Biochemist: A histidine sits on a helix at this site, among tyrosines and small hydrophobic residues. The target is a bacterial HTH MarR-type domain-containing protein, with this sequence: MTPDAQGFLERFAMIMSESGYPRMAARVFAALLVSDDGRLTAAELAERLQVGPPAISGAVKYLMHVGMVARERDPGERRDRYRVDQVAWFTAAMSSDEIFRRFEEGAREGLEVFDQDTPVGARLEEIRRFFAFLRREVPQLMDKWRELESRDVAAAQTGQPGGAQGDGDHGH

The starting minibinder has 77 residues: MSAIVRKFRREYEEARDIALELNLTRRQAMVDFNQFAAYFKYKHPEELRDHAEEFRRERERLFEQLLRDVEENRRAQ

Predicted complex (target, then binder):
Amino acid sequence: MTPDAQGFLERFAMIMSESGYPRMAARVFAALLVSDDGRLTAAELAERLQVGPPAISGAVKYLMHVGMVARERDPGERRDRYRVDQVAWFTAAMSSDEIFRRFEEGAREGLEVFDQDTPVGARLEEIRRFFAFLRREVPQLMDKWRELESRDVAAAQTGQPGGAQGDGDHGH
Amino acid sequence: MSAIVRKFRREYEEARDIALELNLTRRQAMVDFNQFAAYFKYKHPEELRDHAEEFRRERERLFEQLLRDVEENRRAQ
């Protein structure tokens, strides 16, 4: 691995760690991102990151549990390979829905104390509406992204229909 | 309790054990739980739609439990 690639790996892992991901999980995820095949065994991850197998085991368990990494095994293979799950960015974006809900609910509770036709109540209603809007629109934006991504993959494969209908269709 | 919410609770217990083994900070545990819950909802959109309020209540309960368990685990350090 080149020094530039190693530097990027650690910088991307830092971004993830600052966002609240455990450091080893962040490094494993970044290592998968910069791999040519996008798929690595636990042994390959341990070698690239210069850590022991227990560190890799804990990190991949975390990443699979939160939907960022998928485990694969080709027919006849003894070892599992790990790759970034395509849903990773969807779940990361959708994880903010709980924050949006709490702000919407908090503002709604405030409107029980401050009348909407007062300056305070008006500000609370604006906050409530904004977060209600985000909760409605963000899932639709994620669906639109998945649709665009599927079209780009199909175009790159000359339109071969192998996975044209994703299981991620939410019926908007 | 519905079967789908019981399944959420079972999968949460595995996630909690991982969070404790990794000695997550409070902030890391919040990120972990919110993303886990979003992923679970992604995997079961129709079933959870039918049980949305039950899922919301259990999610809140388990979230508070997780934060307490993580705080206690870090104090034992």

Structural biologist: Every structure here, and every gain, loss or tie, is computed rather than measured. Each design adds mutations to the best design so far and is compared with it.

Biochemist: In the binder's second helix, Gln35 hydrogen-bonds to target Tyr21 and lies against Val66, Met68, Thr91 and Ala92, while Ala38 meets target Met94 and Ser95. Good or bad for binding: Gln35 to Tyr with Ala38 to Gly?

Structural biologist: Bad, by prediction, and no reliable pose emerges. Tyrosine may crowd the pocket, or glycine may loosen the helix.

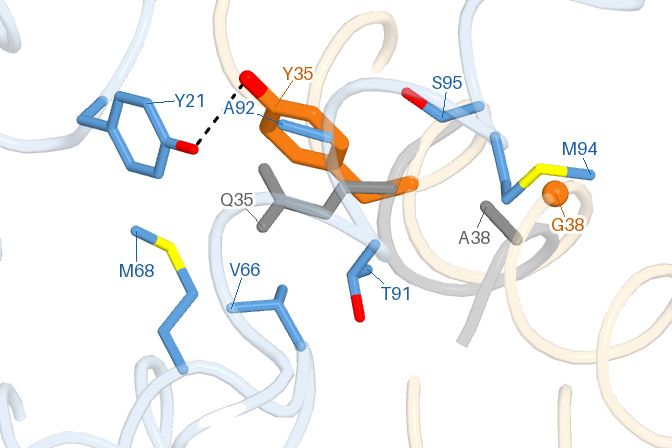
Gln35 to Tyr and Ala38 to Gly near target Tyr21, Val66 and Met94, with old side chains gray, new ones orange and target residues blue. In every panel, a dashed line is a polar contact in that particular model; the discussion ignores those that don't recur across predictions.

Biochemist: Binder Gln28 rests on target Gly20, and Asn34 grazes target Ser95 and Glu98. How do Gln28 to Phe and Asn34 to Leu affect the bound state?

Structural biologist: It is predicted to be destabilised, with the binder's placement uncertain. Both mutations put hydrophobic groups beside backbone or polar atoms, which may suit them poorly.

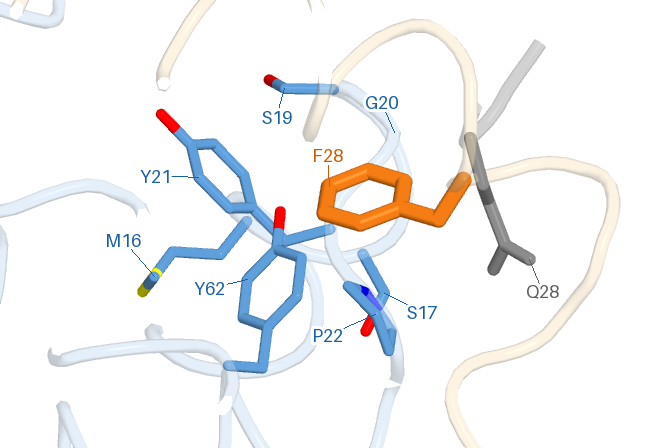
Gln28 to Phe, laid onto the earlier pose, near target Gly20, Tyr21 and Pro22.

Biochemist: Binder Tyr39 covers target Val66, Gly67, Val87 and Thr91; Phe63 only brushes target Arg102. Which way do Tyr39 to Lys and Phe63 to His shift affinity?

Structural biologist: Downward, the prediction says, without a dependable pose. Lysine probably replaces a broad ring badly on this largely nonpolar patch, though losing Phe63 could also disturb the binder's fold.

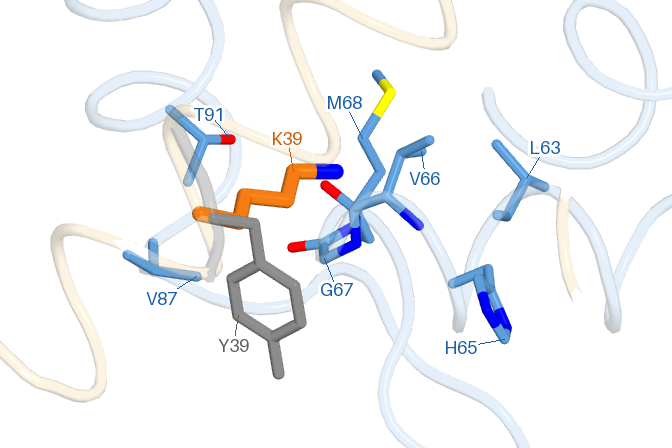
Tyr39 to Lys, laid onto the earlier pose, near target Val66, Gly67, Val87 and Thr91.

Biochemist: Binder Glu21 forms a salt bridge with target Lys61, and Gln35 bonds to target Tyr21. What happens to binding with Glu21 to Trp and Gln35 to Val?

Structural biologist: It is expected to go down, and the complex cannot be modelled confidently. Tryptophan lacks the charge and valine the hydrogen-bonding group, so either could be responsible.

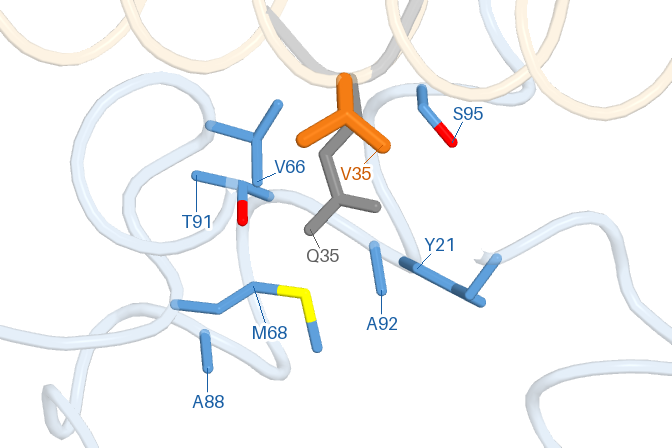
Gln35 to Val, laid onto the earlier pose, near target Tyr21, Val66 and Thr91.

Biochemist: Leu24, in a binder loop, touches target Pro22. Binder Glu60 pairs with target Arg101 but lies near the like-charged Glu98. Are Leu24 to Ile and Glu60 to Asn good or bad?

Structural biologist: Bad for predicted binding, with no trustworthy pose. Asparagine removes an attraction along with the repulsion, and isoleucine's branching may not fit the loop.

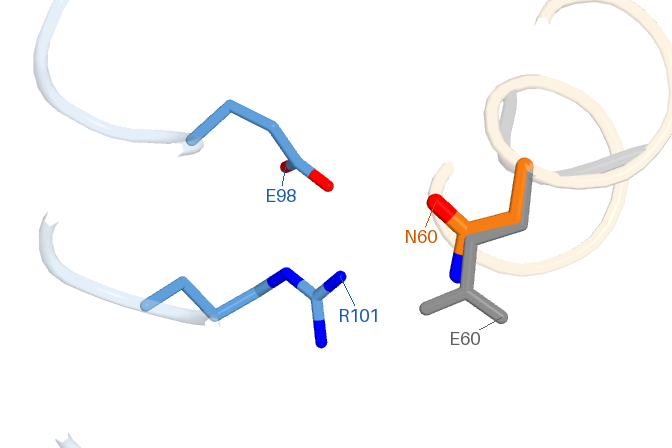
Glu60 to Asn, laid onto the earlier pose, near target Glu98 and Arg101.

Biochemist: Binder Glu11 has a backbone hydrogen bond with target His65, and Tyr42 lies on target Val87 and Phe90. What do Glu11 to Asn and Tyr42 to Asp do to the bound state?

Structural biologist: They are predicted to destabilise it, leaving the pose unsettled. A short, charged aspartate seems a poor partner for valine and phenylalanine, but Asn11 may contribute too.

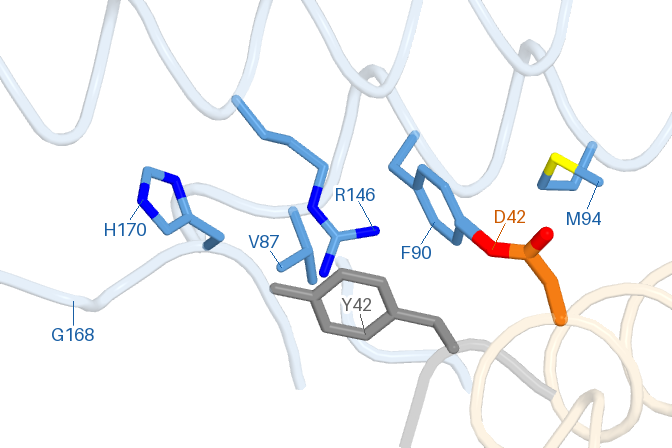
Tyr42 to Asp near target Val87, Phe90 and Met94.

Biochemist: Binder Phe36 leans on target His65, and Ala38 on target Met94 and Ser95. Where does affinity go with Phe36 to Tyr and Ala38 to Gly?

Structural biologist: Downward in the prediction, again without a firm pose. Both designs containing Gly38 lose ground, which hints that alanine's methyl or helix preference matters, but neither tests it alone.

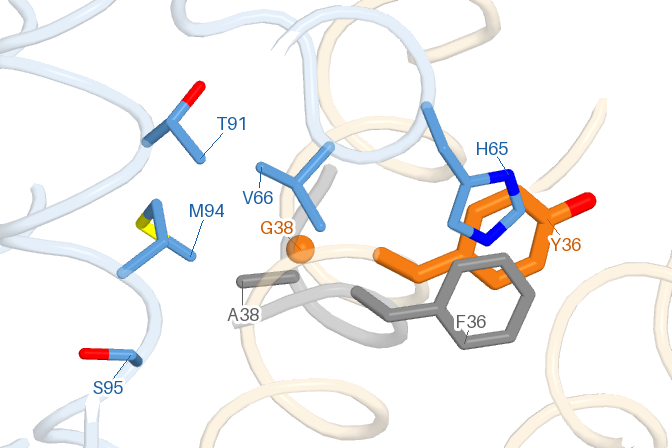
Phe36 to Tyr and Ala38 to Gly near target His65, Met94 and Ser95.

Biochemist: Take binder Glu11, bonded to target His65, and Phe63, at the fringe by target Arg102. What happens to binding with Glu11 to Phe and Phe63 to Val?

Structural biologist: It likely goes down, and no convincing pose is predicted. These sparse contacts explain little; the smaller valine might weaken packing within the binder.

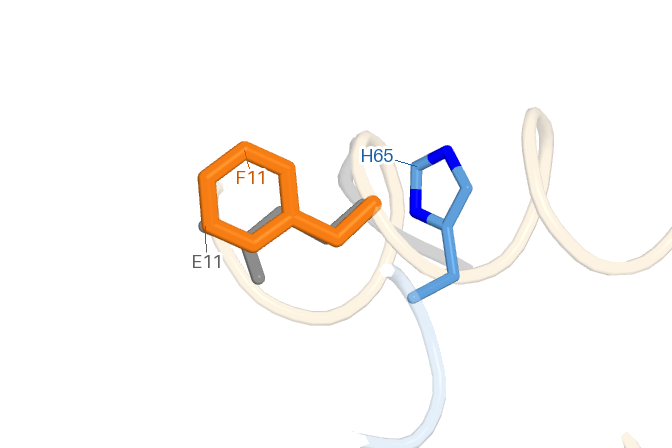
Glu11 to Phe near target His65.

Biochemist: Binder Gln35 sits in the pocket by target Tyr21, while Asn73 has no lasting target contact. Good or bad: Gln35 to His with Asn73 to His?

Structural biologist: Neither, as predicted, so the starting design stays. His35 keeps the bond to Tyr21 and touches target Val66, Ala92 and Ser95, though not Met68 or Thr91. Binder Ala15 loses its backbone bond to target His65. A medium-sized polar side chain apparently can stand in for glutamine.

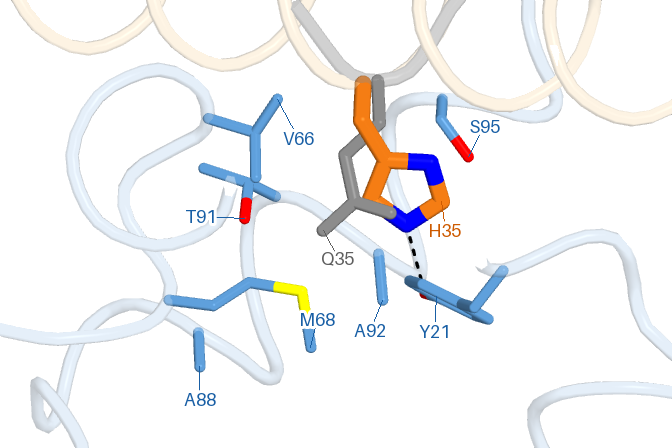
Gln35 to His near target Tyr21, Val66, Ala92 and Ser95.

Biochemist: Binder Phe36 contacts target His65, and Lys43 makes no regular contact. How would you characterise the bound state after Phe36 to Trp and Lys43 to Arg?

Structural biologist: Stabilised, according to the prediction, and this becomes the best design so far. Trp36 still lies on His65 and Arg43 remains free of the target, while binder Glu11, Glu14 and Ala15 lose their His65 contacts. The larger ring may cover the histidine better, but the contacts don't establish that.

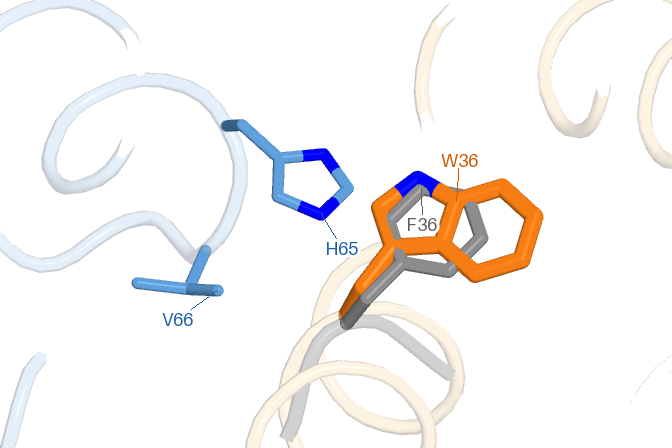
Phe36 to Trp near target His65 and Val66.

Biochemist: Binder Leu22 and Asp32 both touch target Tyr62, and Asp32 now hydrogen-bonds to target His65. Which way does affinity move with Leu22 to Phe and Asp32 to Phe?

Structural biologist: Sharply upward in the prediction, and both are carried forward. Phe22 reaches target Pro22, Gly58 and Tyr62, Phe32 spans target Tyr62, His65 and Val66, and binder Glu14 returns to His65. Burying this aromatic and nonpolar surface probably outweighs the lost hydrogen bond.

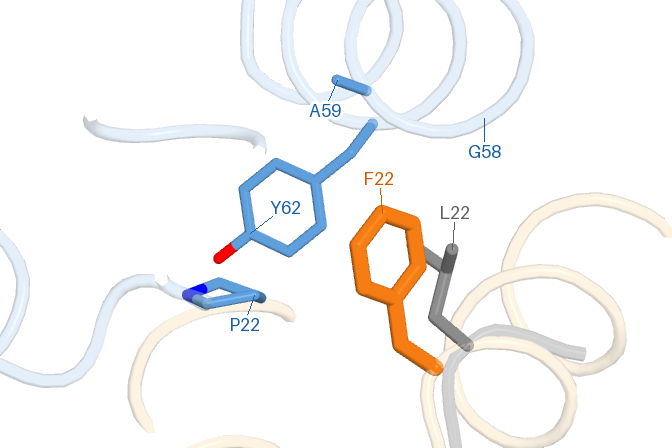
Leu22 to Phe near target Pro22, Gly58 and Tyr62.

Biochemist: Binder Gln35 now bonds to target Tyr21 and Thr91, and Trp36 rests on target His65. What happens to binding with Gln35 to Ser and Trp36 to Phe?

Structural biologist: The predictions have it going down. Ser35 touches only target Val66, apparently too short to reach either bonding partner. Phe36 stays on His65, which gains binder Ala15 but loses Phe32. The emptied pocket is a plausible cause, though the smaller ring may share the blame.

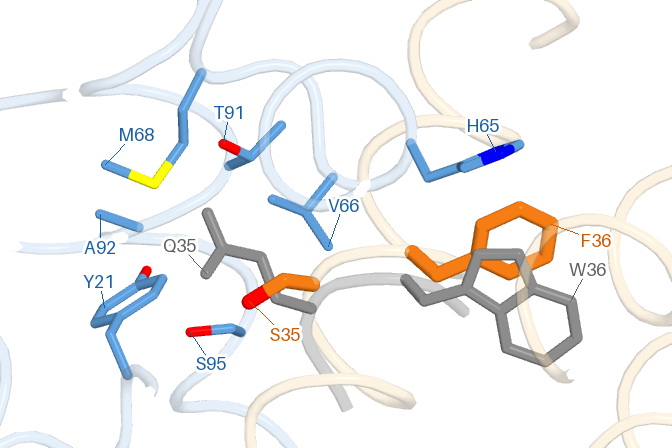
Gln35 to Ser and Trp36 to Phe near target Tyr21, His65, Val66 and Thr91.

Biochemist: Binder Phe22 covers target Pro22, Gly58 and Tyr62, while His51 has no stable contact. Good or bad: Phe22 to Leu with His51 to Tyr?

Structural biologist: Good for predicted binding, giving a new best design so far. Leu22 keeps Gly58 and Tyr62, and Tyr51 stays off the target. Around target His65, binder Glu11 regains its backbone bond, Ala15 makes contact and Trp36 adds a hydrogen bond. Since the ring at 22 is dispensable here, Phe32 probably drove the earlier jump; which mutation helps now is unclear.

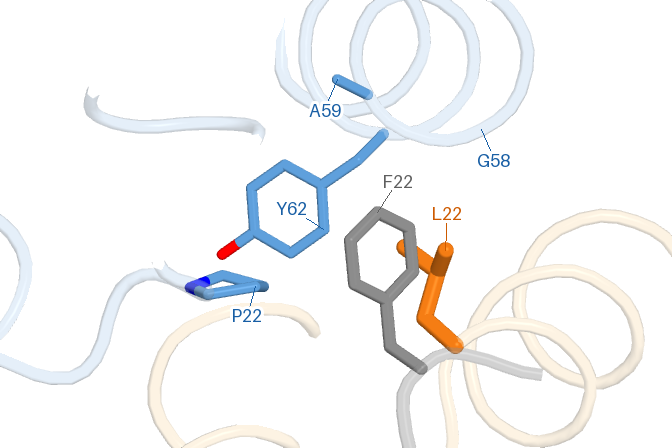
Phe22 to Leu near target Pro22, Gly58 and Tyr62.

Biochemist: Binder Phe32 spans target Tyr62, His65 and Val66, and Arg59 forms a salt bridge with target Glu98. How does the bound state respond to Phe32 to Ile and Arg59 to His?

Structural biologist: It is modelled as destabilised. Ile32 retains only Tyr62, His59 scarcely reaches Glu98, and binder Trp36 loses its bond to His65. Hydrophobicity without a ring's reach may be insufficient at 32, although the salt bridge disappears as well.

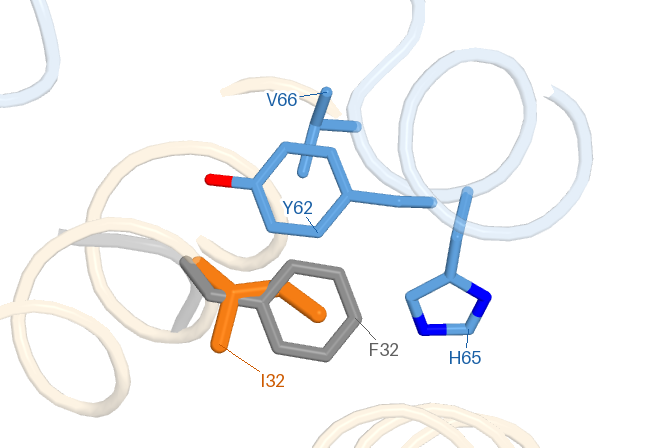
Phe32 to Ile near target Tyr62, His65 and Val66.

Biochemist: Binder Glu11 has its backbone bond with target His65, and Leu24 sits on target Pro22. In which direction do Glu11 to Asn and Leu24 to Tyr shift affinity?

Structural biologist: Steeply downward, by prediction. Asn11 leaves the interface, while Tyr24 touches target Pro22 and Tyr62. Binder Glu14 gains a bond to His65 and Gln28 reaches Pro22, but binder Ile18 and Leu22 lose Tyr62, and Ala15 loses His65. The new ring may displace the first helix, though Asn11 could matter too.

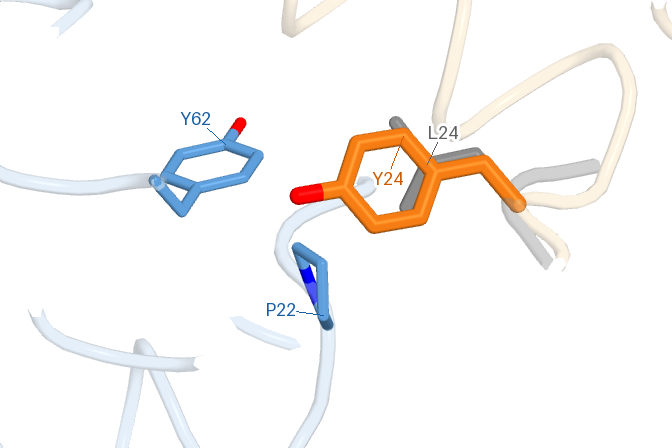
Leu24 to Tyr near target Pro22 and Tyr62.

Biochemist: Binder Arg27 hydrogen-bonds to the backbone of target Glu18, and Asn73 has no persistent contact. What happens to binding with Arg27 to Asn and Asn73 to His?

Structural biologist: It is expected to stay put, so neither is kept. Asn27 just skims target Gly20, binder Tyr39 loses target Val87, and binder Tyr42 loses target Arg146. The arginine's bond seems optional, perhaps because water can replace it.

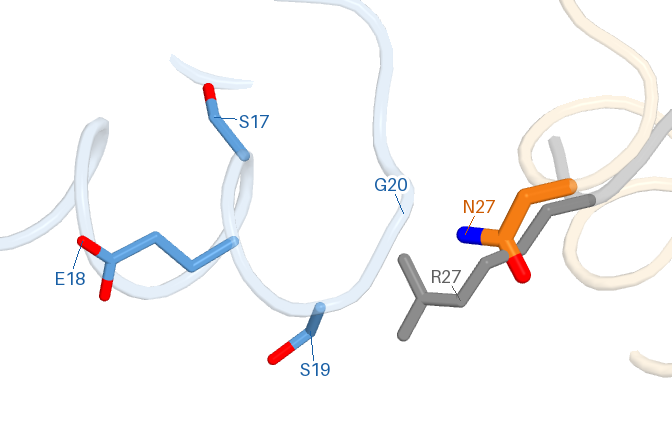
Arg27 to Asn near target Glu18 and Gly20.

Biochemist: Binder Ala15 lies against target His65, and Leu24 against target Pro22. Good or bad: Ala15 to Leu with Leu24 to Met?

Structural biologist: Bad, in the model. Leu15 makes no steady contact, and Met24 trades Pro22 for target Tyr62. Binder Glu14 gains a bond to His65, but Glu11 and Trp36 lose hold of it. Extra bulk at 15 may disrupt that cluster, or methionine may reposition the loop.

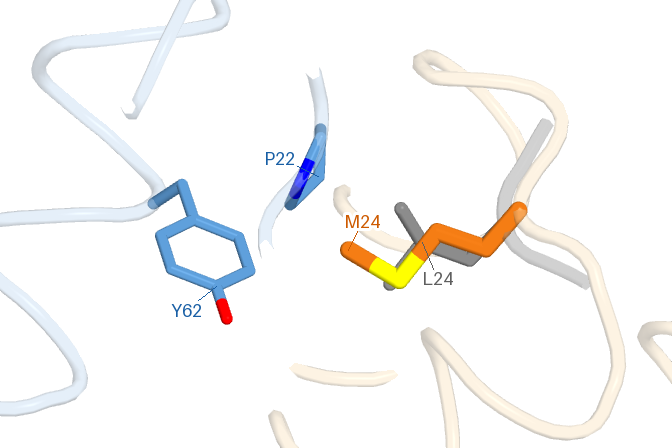
Leu24 to Met near target Pro22 and Tyr62.

Biochemist: Binder Asp50 and Asn73, in the third helix, both lack steady target contacts. What is the impact of Asp50 to Glu and Asn73 to His on the bound state?

Structural biologist: It is predicted to be essentially unaltered, and neither is kept. Both positions stay away from the target, which probably explains the tie, although binder Tyr42 loses target Arg146.

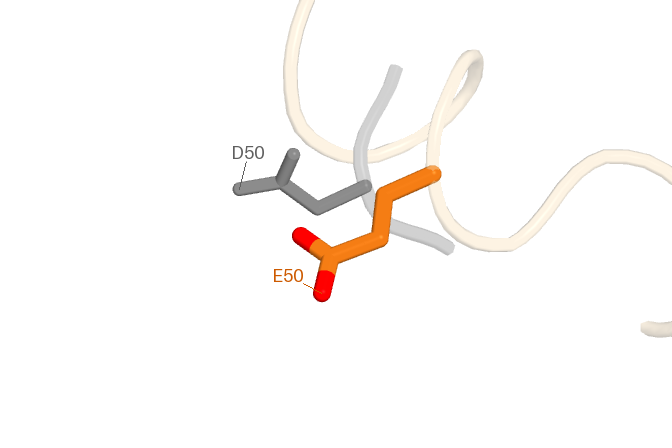
Asp50 to Glu, with no target residue close enough to be drawn.

Biochemist: Which design comes out best overall?

Structural biologist: The one carrying Asp32 to Phe, Phe36 to Trp, Lys43 to Arg and His51 to Tyr. Its predicted binding is far better than the start's, with a confidently modelled interface. Its sequence is: MSAIVRKFRREYEEARDIALELNLTRRQAMVFFNQWAAYFKYRHPEELRDYAEEFRRERERLFEQLLRDVEENRRAQ

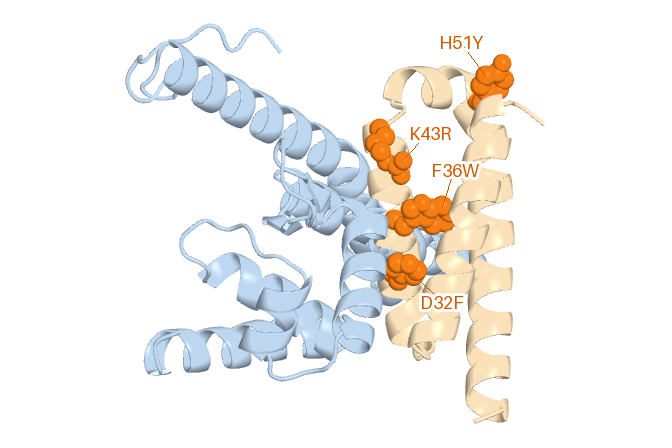
The whole final complex, with the target pale blue, the binder pale orange and side chains that differ from the start as orange spheres.

Biochemist: So what does this target want from a binder?

Structural biologist: The predictions favor a second helix rich in rings: Phe32 across target Tyr62, His65 and Val66, Trp36 against His65, and Tyr39 and Tyr42 over the patch around target Val87. Position 35 suits a polar side chain that reaches target Tyr21, either glutamine or histidine. They also favor keeping binder Ala15 and Ala38 small, Glu11 beside His65, Ile18 and Leu22 on Tyr62, Leu24 on target Pro22, and the salt bridges from binder Glu21 to target Lys61 and binder Arg59 to target Glu98.

They disfavor charges at 39 and 42, glycine at 38, tyrosine, valine or serine at 35, and the replacements tried for Leu24, especially tyrosine. Because the mutations come in pairs, these single-position preferences remain inferences.